Client: My target is a four helix bundle protein from Bacteroides: MAAHSFEDLVVWQKAHQYVITVYIMTKQYPKEEMFGLVNQLRRAAASITANIAEGFVRTGNREKLRFYNISQGSLEETKNFLILSKDLGYISSSVKDDLYAQASVIGKMLNAYCRELSKTI

The starting nanobody is: QLQLQESGPGLVKPSETLSLTCTVSGGSVSSSHALWGWIRQPPGKGLEWIGHIFSDGSPVYEPSLENRVTISVDTSKNQFSLKLSSVTAADTAVYYCAREDLLEILAHRGQGTLVTVSS

Predicted structure:
Amino acid sequence: MAAHSFEDLVVWQKAHQYVITVYIMTKQYPKEEMFGLVNQLRRAAASITANIAEGFVRTGNREKLRFYNISQGSLEETKNFLILSKDLGYISSSVKDDLYAQASVIGKMLNAYCRELSKTI
Amino acid sequence: QLQLQESGPGLVKPSETLSLTCTVSGGSVSSSHALWGWIRQPPGKGLEWIGHIFSDGSPVYEPSLENRVTISVDTSKNQFSLKLSSVTAADTAVYYCAREDLLEILAHRGQGTLVTVSS
Repeated sequence: MAAHSFEDLVVWQKAHQYVITVYIMTKQYPKEEMFGLVNQLRRAAASITANIAEGFVRTGNREKLRFYNISQGSLEETKNFLILSKDLGYISSSVKDDLYAQASVIGKMLNAYCRELSKTI
Repeated sequence: QLQLQESGPGLVKPSETLSLTCTVSGGSVSSSHALWGWIRQPPGKGLEWIGHIFSDGSPVYEPSLENRVTISVDTSKNQFSLKLSSVTAADTAVYYCAREDLLEILAHRGQGTLVTVSS
């Protein structure tokens, strides 16, 4: 069956699950982080899927690439905060490594999309 | 018109290797704008992504499956394949092959094939 929305893209599906996991995981962070690290990490995570969705509906390849590049940046920002979360003791090494692996898969897919779009510009 | 068709044994014994082939017609597995992949749906569950081969020839796999999964392409037969080793009952699912076209809005999926892991 052909895809009819961004929801059918594997990269979006993987990113969406990653974002949910980030939201659930950050519930256990210290109360003083709710307007600090939690807010920053959740904002960066939500931006990943939001920019995939926006890039999907754009008709020009230059505009698609622009939004997928923003998604890439937000994804890397979440990886930075995962490292920080682990080093501050808010999550275990195994939790950090699992989420980092999920982020790496998403990153490889976004890189492939951007590479192919760049060939058409 | 692009078509994807799964083929392979419908029954696999525990501890053996599940092996499926996707035959592509109306297009080429060598397309530089396509990613070729496998997904599955266990009974009563949602879709689970297994992996893709990207345009640079490298595969990316679901981390929980990475040690058991191999996806490969046979350009001479216009096919790509899935091997999943050391199967258990948890690997019983409908398996779909899929293509994502990076330049089109649409993705394509085969009709699926049930694989049962049982003695």

How does it sit?

Consultant: The structures and every shift in binding come from computation, not experiment. Numbering runs sequentially along each chain. In CDR3, Glu100 hydrogen-bonds to the target's Tyr113 and Val10 backbone, while Leu102, Leu103 and Ile105 lie against the target's Tyr113, Thr120 and Phe56, respectively. CDR2 covers the helix around target Met109. In the framework, Trp49 rests on target Val10, Lys14, Val105 and Met109, and Glu62 forms a salt bridge with that lysine.

Client: What about tyrosine in place of Glu100, the residue bonded to target Val10 and Tyr113?

Consultant: Computed binding goes down, and no reliable pose emerges. A bulky phenol probably cannot reproduce the carboxylate's hydrogen bonds. The starting design remains the current lead.

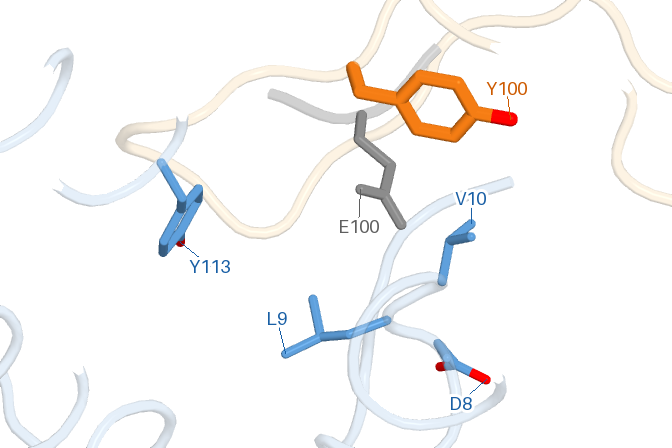
Tyrosine (new, orange) in place of Glu100 (old, gray), with target Asp8, Leu9, Val10 and Tyr113 in blue. Here and below, any dashes link polar atoms that lie close in one sampled model; some don't hold up in repeat predictions, and the text doesn't count them.

Client: And histidine in place of Ile105, which leans on target Phe56?

Consultant: The modelled interaction gets much stronger, making this mutant the current lead. His105 fits among target Leu9, Phe56 and Tyr113, hydrogen-bonds to Tyr68 and pairs backbones with Ala3. This aromatic pocket seems to reward a side chain that can both pack and hydrogen-bond.

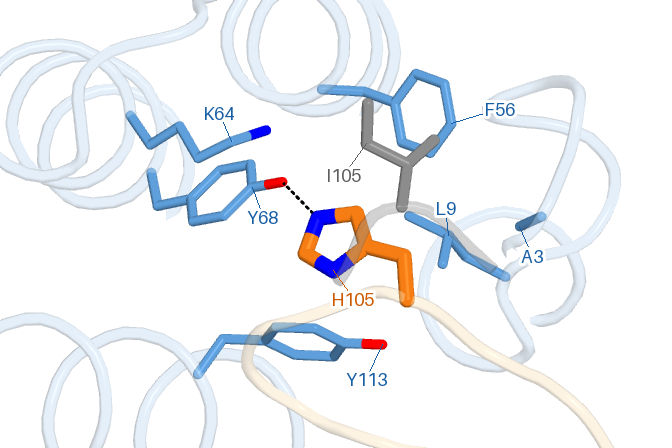
Histidine in place of Ile105, among target Leu9, Phe56, Tyr68 and Tyr113.

Client: Glu100 still bonds to target Tyr113. What does leucine do in its place?

Consultant: It underperforms badly in silico, with no dependable placement on the target. Leucine's side chain cannot accept a hydrogen bond, which is the likely cost.

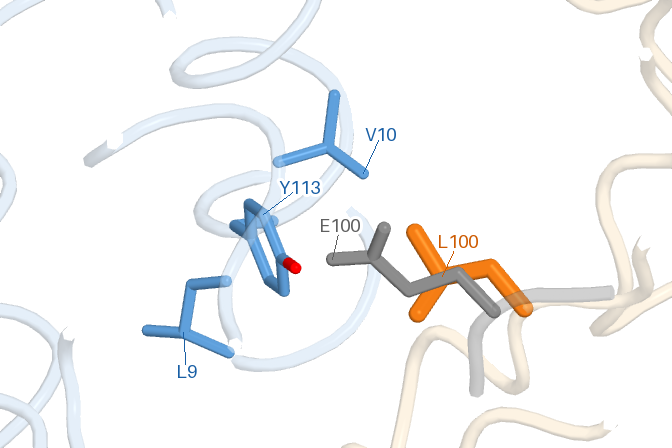
Leucine in place of Glu100, near target Leu9, Val10 and Tyr113.

Client: How about tyrosine in place of Leu102, which touches target Ala112, Tyr113 and Glu116?

Consultant: That mutant is expected to be a weaker binder. Tyr102 trades target Ala112 for Leu117, and its backbone bonds to target Lys64, while the binder's Leu103 loses target Glu116 and Thr120. The larger ring may displace its neighbour.

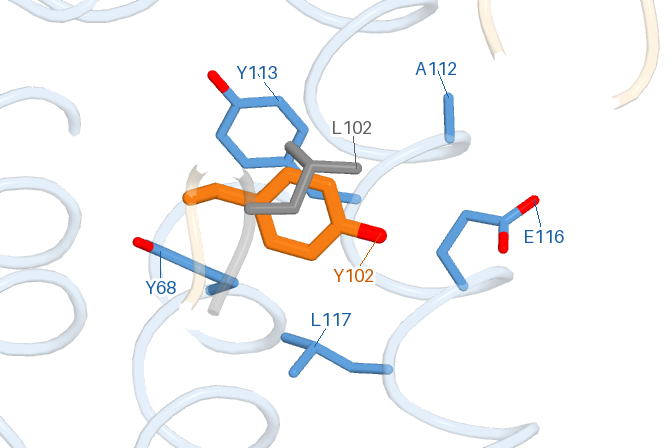
Tyrosine in place of Leu102, with the old binder laid onto the new pose, near target Ala112, Tyr113, Glu116 and Leu117.

Client: Leu103 lies against target Glu116, Leu117 and Thr120. What if asparagine takes its place?

Consultant: Computed binding goes down. Asn103 only grazes target Asn61 and Leu117, so a small polar amide seems a poor cover for this stretch of helix.

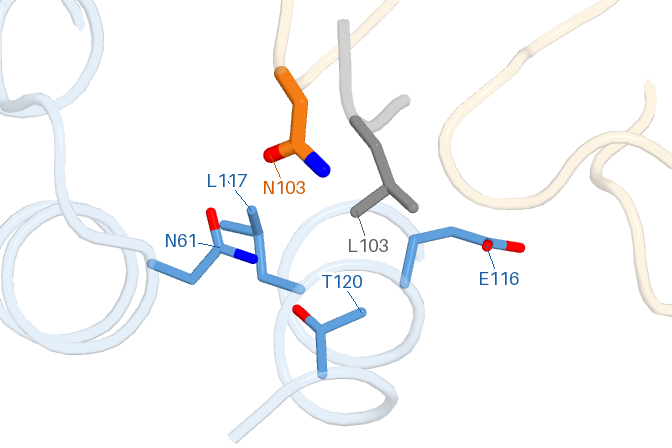
Asparagine in place of Leu103, beside target Asn61, Glu116, Leu117 and Thr120.

Client: Suppose we combine glutamate in place of Leu103 with phenylalanine in place of CDR1's His33, which also touches target Glu116?

Consultant: The modelled interaction gets far weaker. Phe33 takes over target Glu116, Leu117 and Thr120, leaving Glu103 just brushing target Asn61. Repulsion between Glu103 and the target's Glu116 may contribute, but the swaps cannot be judged separately.

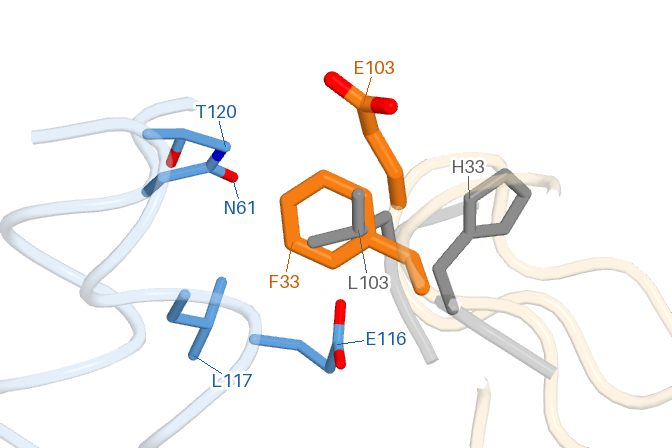
Phenylalanine in place of His33 and glutamate in place of Leu103, with target Asn61, Glu116, Leu117 and Thr120.

Client: What of isoleucine in place of Glu100, the partner of target Tyr113?

Consultant: Computed binding drops steeply, and the pose is uncertain. As with leucine, a hydrocarbon presumably leaves the tyrosine's hydroxyl without its partner.

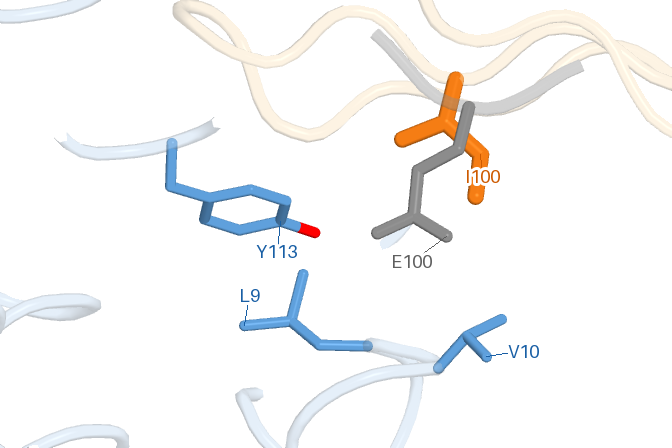
Isoleucine in place of Glu100, near target Leu9, Val10 and Tyr113.

Client: And tyrosine in place of Leu103, on target Glu116, Leu117 and Thr120?

Consultant: A much weaker binder is expected. The ring keeps target Leu117 and Thr120 but exchanges Glu116 for Asn61, and the binder's Leu102 loses target Ala112. Leucine's shape may suit the site better, though these contacts hardly explain so large a fall.

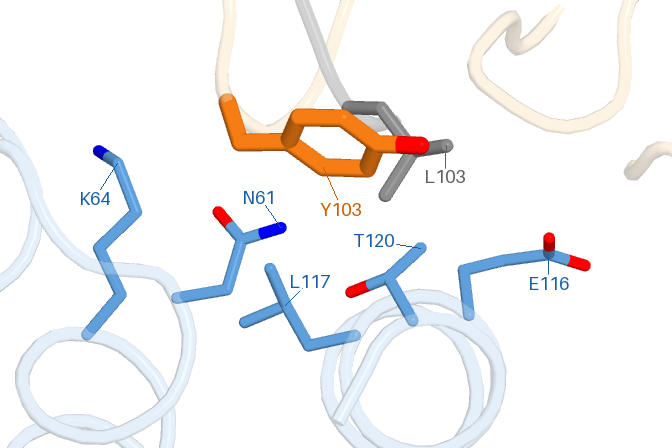
Tyrosine in place of Leu103, beside target Asn61, Glu116, Leu117 and Thr120.

Client: Take threonine in place of Pro59 with glutamate in place of Leu106. The CDR2 proline has no lasting contact, and the leucine touches target Met1 and Ala2.

Consultant: The pair outperforms the current lead in silico, and both swaps carry forward. Thr59 skims target Lys108, and Glu106 rests on target Ala2. Polar residues may suit these edges of the interface, but neither swap can be credited alone.

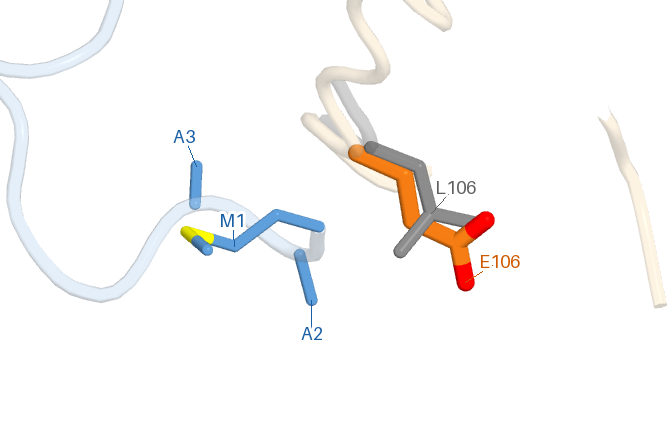
Glutamate in place of Leu106, beside target Met1, Ala2 and Ala3.

Client: In CDR2, Phe54 touches target Lys108 and Ala112, and Val60 touches target Val105 and Lys108. What about isoleucine in place of Phe54 and tryptophan in place of Val60?

Consultant: Computed binding is essentially unchanged, so neither is kept. Trp60 spreads over target Lys108, Met109 and Ala112, while Ile54 scarcely reaches target Arg115. A gain at one position might offset a loss at the other.

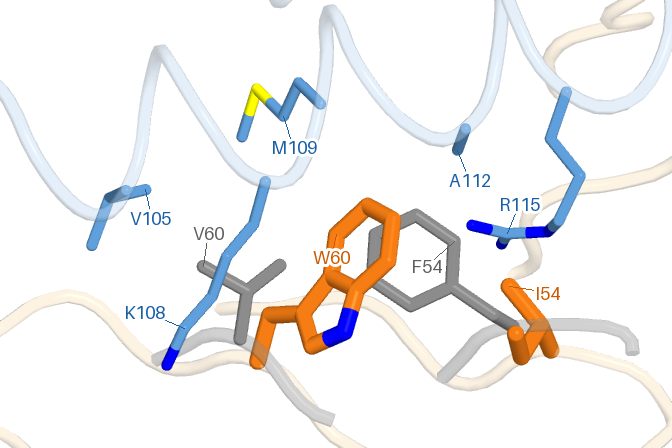
Isoleucine in place of Phe54 and tryptophan in place of Val60, along target Lys108, Met109, Ala112 and Arg115.

Client: His105 sits among target Leu9, Phe56 and Tyr113, bonded to Tyr68. What does glutamine do in its place?

Consultant: Computed binding goes up, and this becomes the current lead. Gln105 touches those same target residues and also Lys64, hydrogen-bonding to the lysine instead of the tyrosine. Its flexible amide probably finds a better polar partner while still filling the pocket.

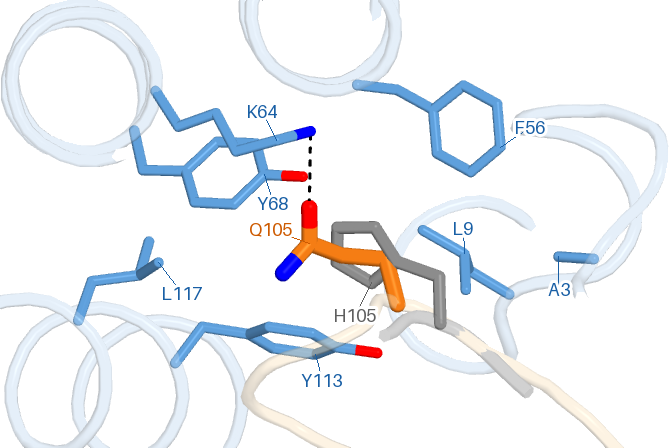
Glutamine in place of His105, among target Leu9, Phe56, Lys64, Tyr68 and Tyr113.

Client: And methionine in place of Phe54, now resting on target Ala112?

Consultant: This mutant is expected to be a stronger binder, and the swap is kept. Met54 makes only glancing contact with target Ala112 and Arg115, while the binder's His52 gains target Met109. A flexible chain may let CDR2 settle, though methionine's own contacts don't explain the gain.

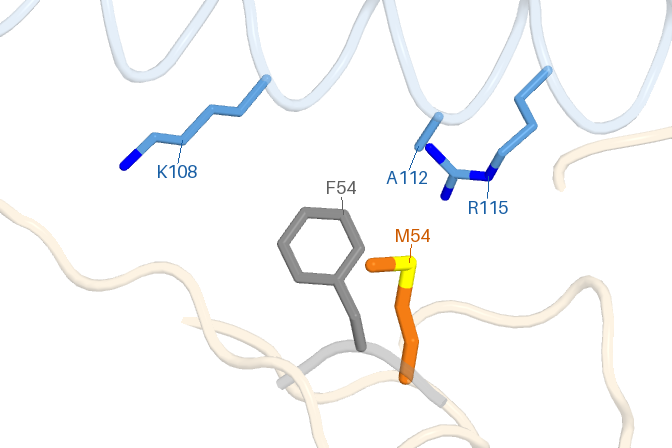
Methionine in place of Phe54, near target Lys108, Ala112 and Arg115.

Client: What happens with alanine in place of Leu102, which spans target Ala112, Tyr113 and Glu116?

Consultant: The modelled interaction weakens sharply. Of those partners, only Tyr113 remains. A methyl group is probably too short to cover this face of the helix.

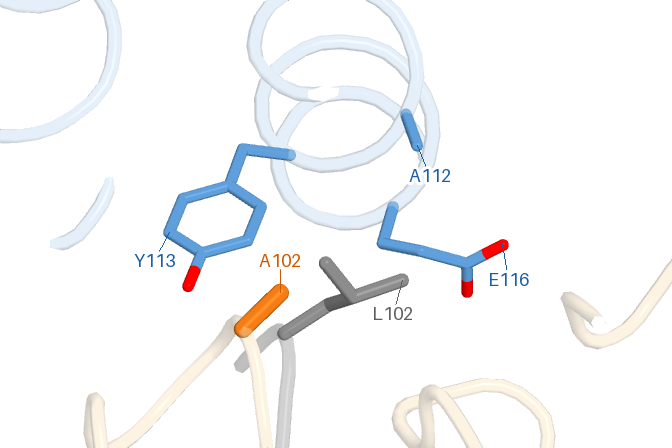
Alanine in place of Leu102, against target Ala112, Tyr113 and Glu116.

Client: Glu106 now just brushes target Ala3. How does aspartate fare in its place?

Consultant: It underperforms heavily in silico. Asp106 lightly touches target Ala3 and His4. Meanwhile, the binder's Gln105 loses target Leu9, and its Glu100 no longer nestles against target Tyr113. The shorter side chain may disturb the shape of CDR3, since its direct contacts explain little.

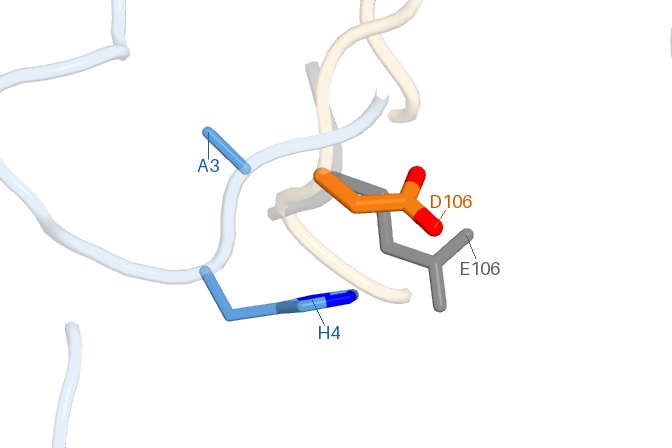
Aspartate in place of Glu106, beside target Ala3 and His4.

Client: What about glycine in place of Leu102, over target Ala112, Tyr113 and Glu116?

Consultant: Computed binding goes far down, and no trustworthy pose is found. Glycine removes the side chain altogether and probably loosens the loop too.

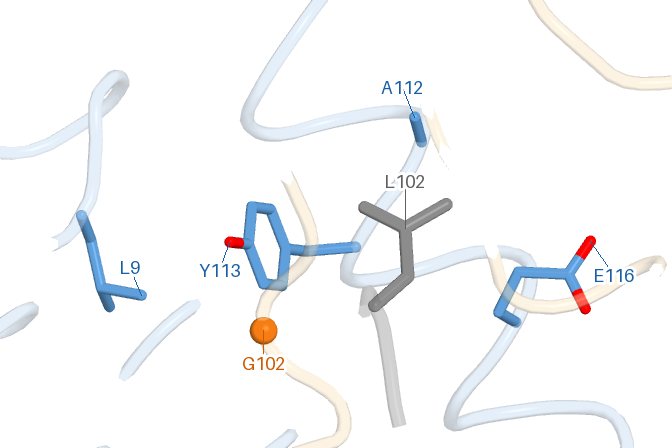
Glycine in place of Leu102, with the mutant laid onto the earlier pose, near target Leu9, Ala112, Tyr113 and Glu116.

Client: Consider valine in place of Tyr61 with leucine in place of Glu100. Tyr61 grazes target Val105, while Glu100 touches target Leu9 and hydrogen-bonds to Tyr113 and the Val10 backbone.

Consultant: The mutant is expected to be a far weaker binder, and its placement is unclear. Leucine at 100 is already costly alone in the predictions, so the lost carboxylate is the likely cause. The valine's effect is unknown.

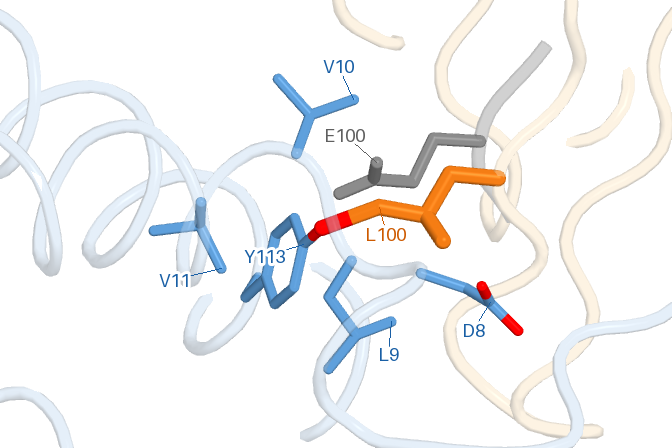
Leucine in place of Glu100, near target Asp8, Leu9, Val10, Val11 and Tyr113.

Client: Ala107 pairs backbones with target Ala2 and Ala3 and touches Asp8. What if glutamine takes its place?

Consultant: The modelled interaction holds about level, so alanine stays. Gln107 bonds to the backbones of target Met1 and Asp8, but the binder's Gln105 loses target Leu9 and Tyr113. The gains and losses may cancel.

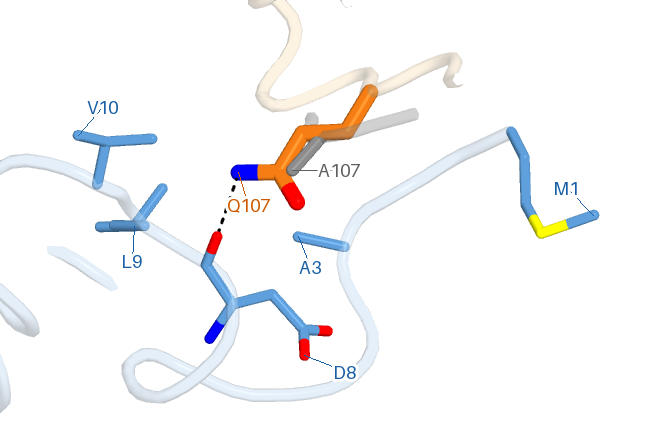
Glutamine in place of Ala107, near target Met1, Ala3 and Asp8.

Client: And leucine in place of Ala107, starting from those same alanine contacts?

Consultant: It roughly ties with the current lead in silico and is not kept. Leu107 only skims target Met1, Ala2, Ala3 and Asp8, and the binder's Glu100 loses its bond to target Val10. The contacts don't show why this costs so little.

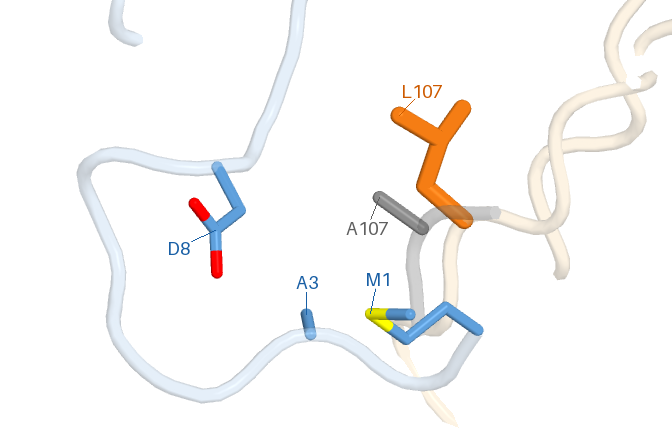
Leucine in place of Ala107, near target Met1, Ala3 and Asp8.

Client: Which design comes out best overall?

Consultant: The one carrying Met54, Thr59, Gln105 and Glu106. It has a confidently modelled interface and is expected to bind far more strongly than the start: QLQLQESGPGLVKPSETLSLTCTVSGGSVSSSHALWGWIRQPPGKGLEWIGHIMSDGSTVYEPSLENRVTISVDTSKNQFSLKLSSVTAADTAVYYCAREDLLEQEAHRGQGTLVTVSS

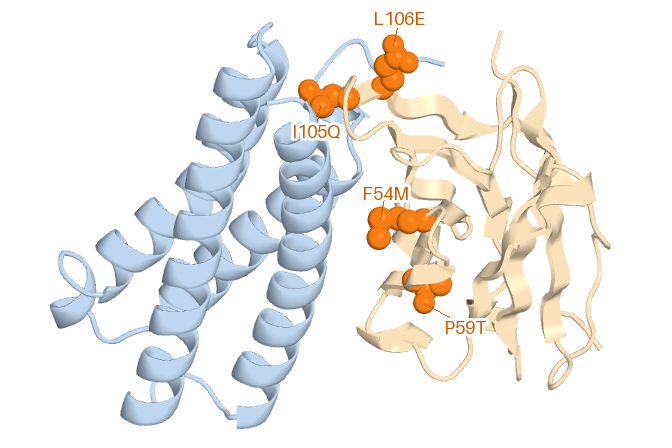
The final complex, with the target pale blue, the binder pale orange and side chains that differ from the start as orange spheres.

Client: So what does this target want from a binder?

Consultant: The predictions favor a CDR3 that combines polar anchors with well-fitted hydrocarbon. They prefer glutamate at 100, bonded to the target's Tyr113 and Val10 backbone, and leucines at 102 and 103, covering the target helix from Ala112 to Thr120. At 105 they favor a side chain that both packs and hydrogen-bonds, with glutamine ahead of histidine and histidine well ahead of isoleucine.

Around that core, they favor methionine at 54 and the pairing of Thr59 with Glu106, while 107 tolerates larger residues. The binder's Trp49 and Glu62 supply framework contacts, though no mutant tests them. The swaps to avoid are aliphatic or aromatic residues at 100, tiny residues or tyrosine at 102, asparagine or tyrosine at 103, probably glutamate there too, and aspartate at 106, however conservative it looks.